Minibinder design against UPF0292 protein Arcpr_1116

The target was UPF0292 protein Arcpr_1116 from Archaeoglobales, or possibly one domain of it.

Target sequence: MINYGDFIKALEELIERARDGAVVLVEGRRDVKALRELGVEGKILPISNIPRAKLIELVEGDVIILTDWDEKGERLKREIFEKLLSNGVVADVSIRRKIFSAVNVTEVEDLAKLVFKLHTHPRPL

Starting binder sequence: MDERREKLYAIFDRALEFAEKEPNARNREKINYVILEKMIRALRGKLTPEELEEELKKAVEKILQ

In silico complex, binder last:
Amino acid sequence: MINYGDFIKALEELIERARDGAVVLVEGRRDVKALRELGVEGKILPISNIPRAKLIELVEGDVIILTDWDEKGERLKREIFEKLLSNGVVADVSIRRKIFSAVNVTEVEDLAKLVFKLHTHPRPL
Amino acid sequence: MDERREKLYAIFDRALEFAEKEPNARNREKINYVILEKMIRALRGKLTPEELEEELKKAVEKILQ
Repeated sequence: MINYGDFIKALEELIERARDGAVVLVEGRRDVKALRELGVEGKILPISNIPRAKLIELVEGDVIILTDWDEKGERLKREIFEKLLSNGVVADVSIRRKIFSAVNVTEVEDLAKLVFKLHTHPRPL
Repeated sequence: MDERREKLYAIFDRALEFAEKEPNARNREKINYVILEKMIRALRGKLTPEELEEELKKAVEKILQ
């Protein structure tokens, strides 16, 4: 069951943080696309396209980790969180929990489907 | 304090309460999707609170016709 109120509040927080300069880390390009469709602007970086050493150079200040709500996504979250922490950056992992606690999908790329499921008409890919 | 945001959430919360009272599961799901889509547009600045309420009423009327 979906808690639409909680989802919108968490999404608004994500949108505001990204607009205010937070870097959102996701797994792949399809996740970037899904978040853009939901109105998230600012810097969204797919992790699979960035070597870990380079990741430290690309992020400053506010960072949000938003990986899939599954075993792989959790491992990636822990890996990135610890890497950033060892370099003095405490990433936000709470928005990920708030979003996925409110919905019944487990992948970031599927979040946009919550808005368009019954209206699954052709959308640009 | 953001008066626009408070107006948007007041409309959003009322719309969700309305959707929960809809007995037809298919209509309820369609109404929830429309509520989410239009609220996201409003949060992005694409709709005023007045426009959000009007667009929701029109969309719900179409779903329930």

All structures and binding changes were computed, and none was checked by measurement.

The first trial put glycine in place of the binder's Glu37, which lay against target Val115, and glutamate in place of Arg44, which touched target Gly39 and formed a salt bridge with Glu41. The variant was predicted to bind far more weakly than the starting design, which stayed the incumbent. No reliable pose emerged. Glycine may have loosened the helix, or the new negative charge may have repelled Glu41.

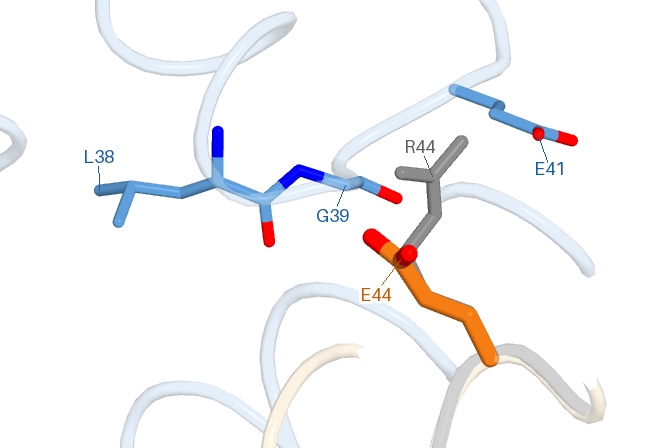
Glutamate (orange) in place of Arg44 (gray), overlaid on the earlier pose near target Leu38, Gly39 and Glu41 (blue). Throughout, dashed lines are the polar contacts of just the one model drawn; the text counts only contacts that most of the models share.

The second trial put lysine in place of Glu37, the neighbor of target Val115. The modelled interface deteriorated sharply, leaving the binder's placement uncertain. A positive charge here may sit poorly with the target's nearby Lys113 and Lys117.

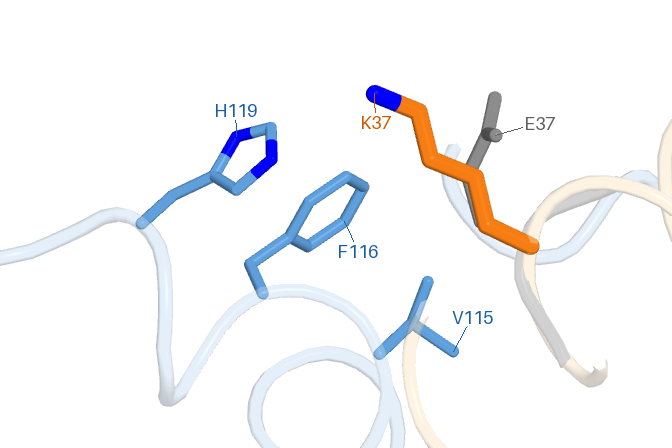
Lysine in place of Glu37, with target Val115, Phe116 and His119.

The third trial combined lysine in place of Asn32, which touched target Tyr4, with methionine in place of Leu43, which touched target Glu12. Predicted binding was much weaker. Lys32 still met Tyr4, Met43 added target Ile8 and Leu11, and binder Leu36 reached target Phe7. However, binder Tyr33 lost target Val115 and Arg44 lost its salt bridge, so the new packing may have come at the cost of fit elsewhere.

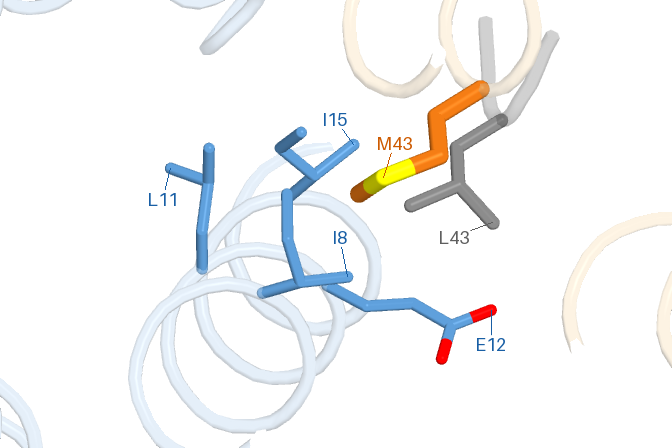
Methionine in place of Leu43, with target Ile8, Leu11, Glu12 and Ile15.

In the fourth trial, lysine went in place of Leu36, which nestled among target Tyr4, Ile8 and Val115. The design was predicted to bind far more weakly. It had no dependable pose, probably because burying a charge among nonpolar side chains is costly.

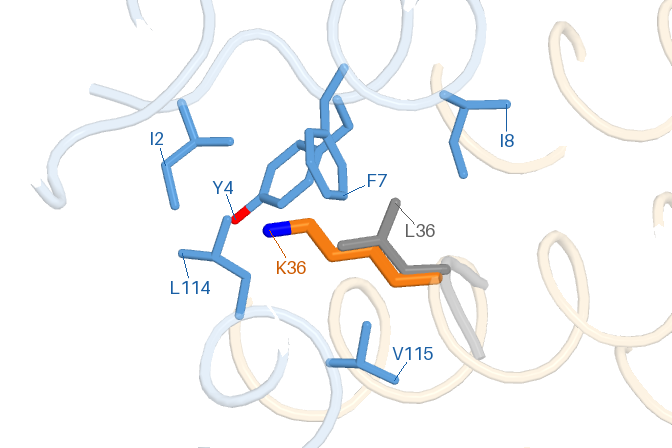
Lysine in place of Leu36, overlaid on the earlier pose near target Tyr4, Ile8 and Val115.

The fifth trial put phenylalanine in place of Tyr33, which lay along target Leu114, Val115, Lys117 and Leu118, and histidine in place of Arg44, the partner of target Gly39 and Glu41. The modelled interface deteriorated greatly. Phe33 only grazed target Tyr4 and Leu114, and His44 kept Gly39 without the salt bridge, although binder Leu36 gained target Phe7. Position 33 may need a polar tip, but the two replacements were not separated.

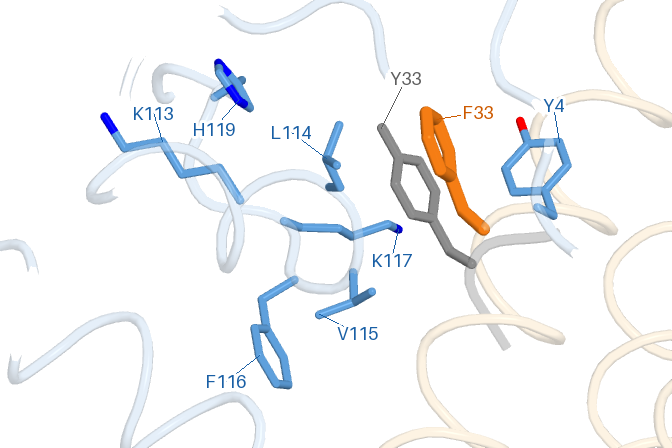
Phenylalanine in place of Tyr33, with target Tyr4, Leu114, Val115 and Lys117.

The sixth trial placed histidine at binder position 43, where leucine had rested against target Glu12. Much weaker binding was predicted, and the complex could not be modelled with confidence. A rigid, polar ring may be a poor substitute for leucine against this target helix.

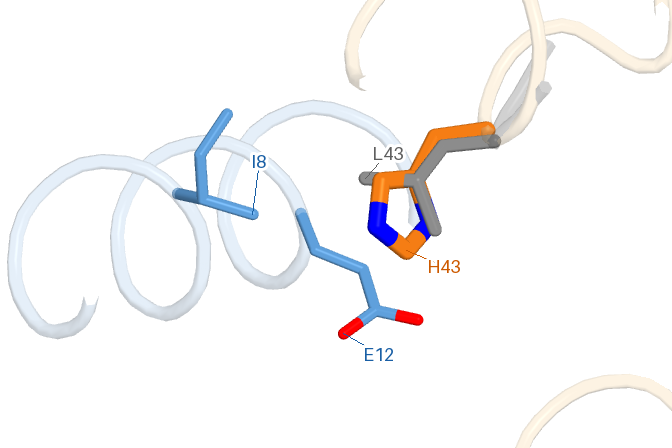
Histidine in place of Leu43, overlaid on the earlier pose near target Ile8 and Glu12.

The seventh trial paired asparagine in place of Phe12, which covered target Tyr4, Gly5 and Ile8, with serine in place of Val34, which had no lasting target contact. The modelled interface deteriorated severely, with no clear pose. Losing the ring over the flat surface at Gly5 was a plausible cause, though serine could also have destabilized the binder.

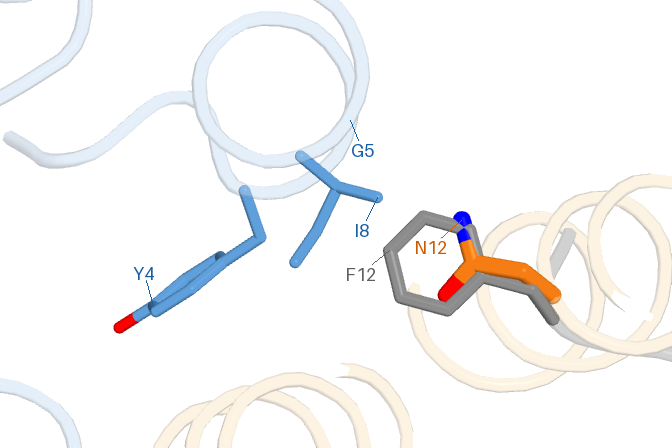
Asparagine in place of Phe12, with target Tyr4, Gly5 and Ile8.

The eighth trial put threonine in place of Arg44, which met target Gly39 and Glu41, and serine in place of Gln65, the terminal residue, which made no persistent target contact. This design was predicted to bind more tightly and became the incumbent, carrying both replacements forward. Thr44 kept Gly39, while Ser65 stayed clear of the target. The salt bridge thus appeared dispensable. A compact side chain may suit this spot, but the contacts did not explain the gain, and neither replacement was tested alone.

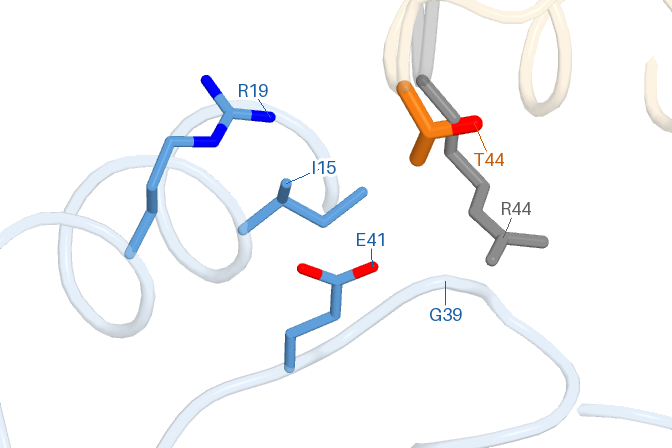
Threonine in place of Arg44, with target Ile15, Arg19, Gly39 and Glu41.

The ninth trial used alanine in place of Leu36, the contact for target Tyr4, Ile8 and Val115. Against the new incumbent, predicted binding fell steeply, and no trustworthy pose remained. Alanine probably left a cavity. Together with the lysine result, this suggested that the site needs both bulk and nonpolar character.

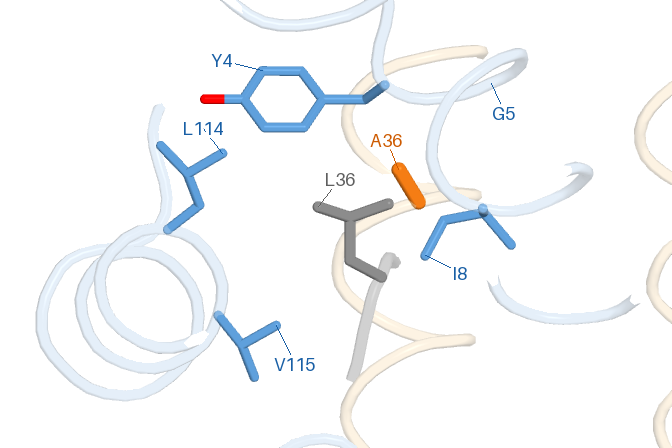
Alanine in place of Leu36, with target Tyr4, Ile8 and Val115.

The tenth trial put histidine in place of Tyr9, which lay across target Ile8, Lys9 and Glu12 and hydrogen-bonded to the last, and valine in place of Leu16, which touched target Tyr4. The modelled interface deteriorated markedly. His9 retained only Glu12, hydrogen bond included, and Val16 lost Tyr4. Binder Arg5 gained a salt bridge to target Glu16 and Leu43 reached target Ile8, but these apparently could not offset the packing lost with smaller side chains.

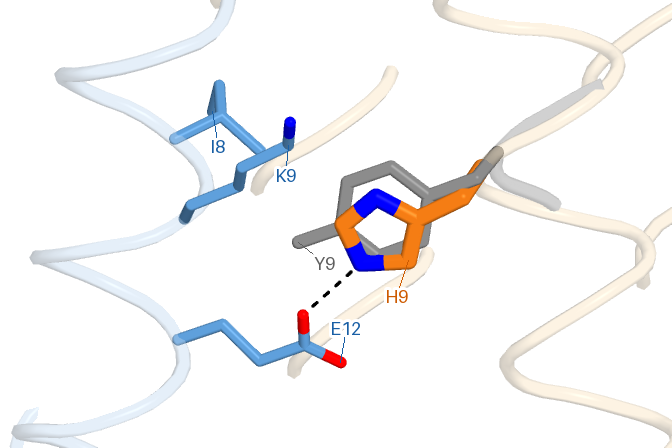
Histidine in place of Tyr9, with target Ile8, Lys9 and Glu12.

In the eleventh trial, tyrosine went in place of Leu16, beside target Tyr4, and phenylalanine in place of Ile40, which sat among target Ile8, Leu11, Leu38 and Val115. The variant was predicted to bind much more weakly and could not be placed reliably. Either ring might have crowded the interface.

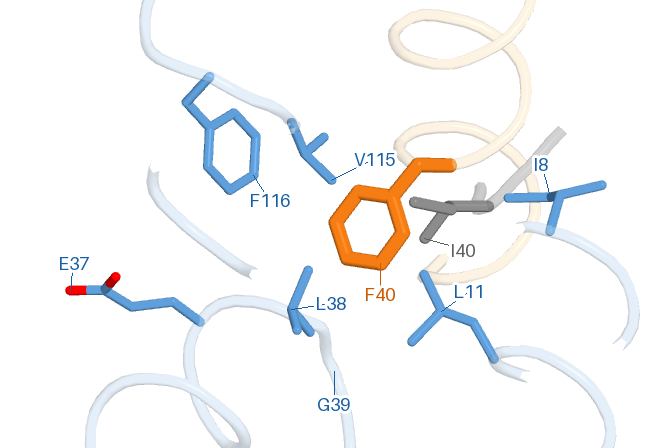
Phenylalanine in place of Ile40, with target Ile8, Leu11, Leu38 and Val115.

The twelfth trial put phenylalanine in place of Thr44, which touched target Gly39. The modelled interface deteriorated drastically, and the pose became uncertain. A broad, rigid ring may not fit against this target loop, where threonine and flexible arginine both had.

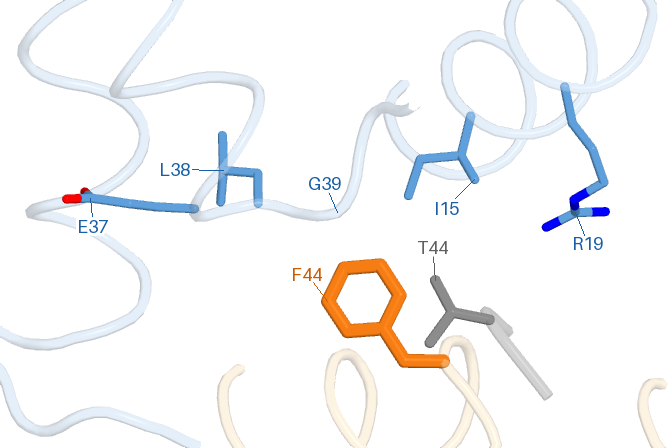
Phenylalanine in place of Thr44, with target Arg19, Leu38 and Gly39.

The thirteenth trial combined phenylalanine in place of Tyr9, which contacted target Ile8, Lys9 and Glu12, with methionine in place of Asn32, next to target Tyr4. The design was predicted to bind more weakly. Both new residues kept their neighbors, but the hydrogen bond to Glu12 vanished and binder Glu37 lost target Val115. The missing hydroxyl may have mattered, although methionine could have contributed.

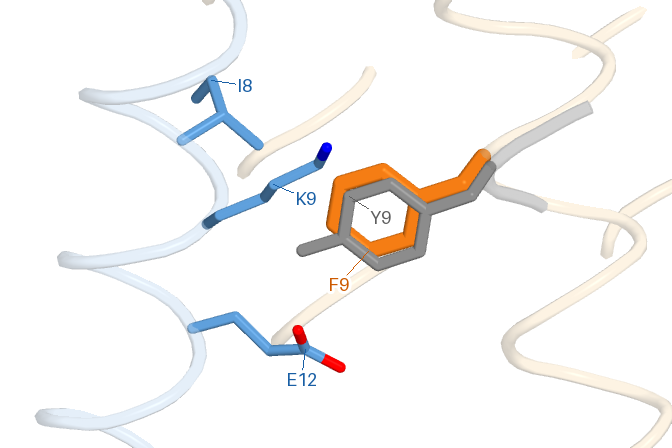
Phenylalanine in place of Tyr9, with target Ile8, Lys9 and Glu12.

The fourteenth trial put arginine in place of Tyr33, which in the incumbent touched target Leu114, Val115 and Lys117. The modelled interface improved, and this variant became the incumbent. Arg33 hydrogen-bonded to the backbone of target Lys113 and lay against Lys117, while binder Glu37 gained target Phe116. Arginine suits the exposed carbonyls at a helix end, and that bond probably outweighed the repulsion from Lys117.

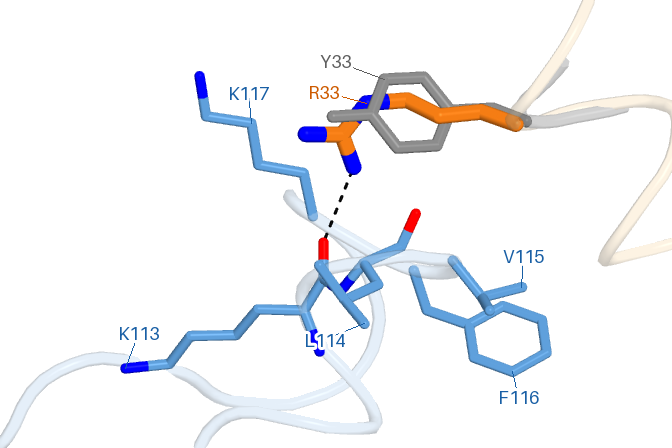
Arginine in place of Tyr33, with target Lys113, Leu114, Val115 and Lys117.

The fifteenth trial tested phenylalanine alone in place of Ile40, now in contact with target Leu11, Leu38 and Val115. Predicted binding was far weaker, with no convincing pose. The ring was likely too large for this nonpolar site, which could also account for the eleventh trial.

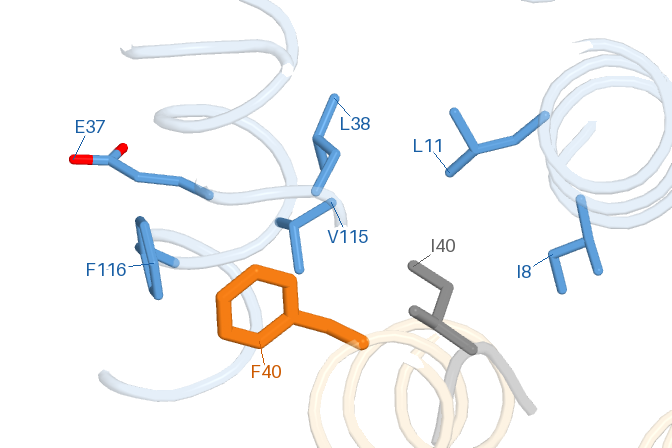
Phenylalanine in place of Ile40, with target Leu11, Leu38 and Val115.

The sixteenth trial put lysine in place of Arg5, which formed a salt bridge with target Glu12, and tyrosine in place of Asn32, beside target Tyr4. Predicted binding was essentially unchanged, so the incumbent stood. Lys5 paired with both Glu12 and Glu16 of the target, and Tyr32 still met Tyr4. Preserving the charge and the contact seemed sufficient.

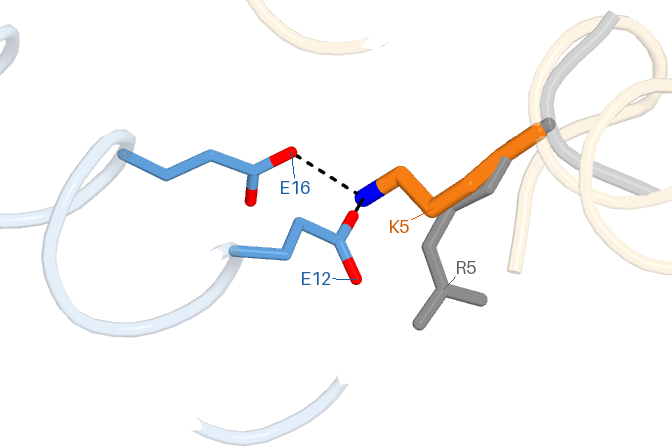
Lysine in place of Arg5, with target Glu12 and Glu16.

The best design came from the fourteenth trial and carried Arg33, Thr44 and Ser65. It had a confidently modelled interface and was predicted to bind far more tightly than the start.

Final binder sequence: MDERREKLYAIFDRALEFAEKEPNARNREKINRVILEKMIRALTGKLTPEELEEELKKAVEKILS

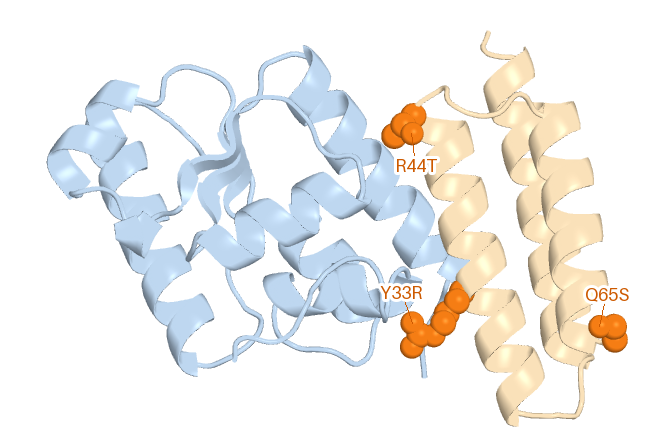
The final complex, with the target pale blue, the binder pale orange and the changed side chains as orange spheres.

The predictions favored a closely fitted nonpolar center, with binder Leu36 and Ile40 against target Tyr4, Ile8, Leu11, Leu38 and Val115, and Leu43 alongside. Binder Phe12, Leu16 and Met39 completed the cover of target Tyr4, Gly5 and Ile8, though these were never varied alone. At the edges, the favored design had a positive residue at 5 and tyrosine at 9 facing target Glu12, arginine at 33 reaching the target's Lys113 backbone, glutamate at 37, and compact threonine at 44 beside target Gly39. The clearest things to avoid were lysine or alanine at 36, lysine at 37, and rings at 40, 43 or 44.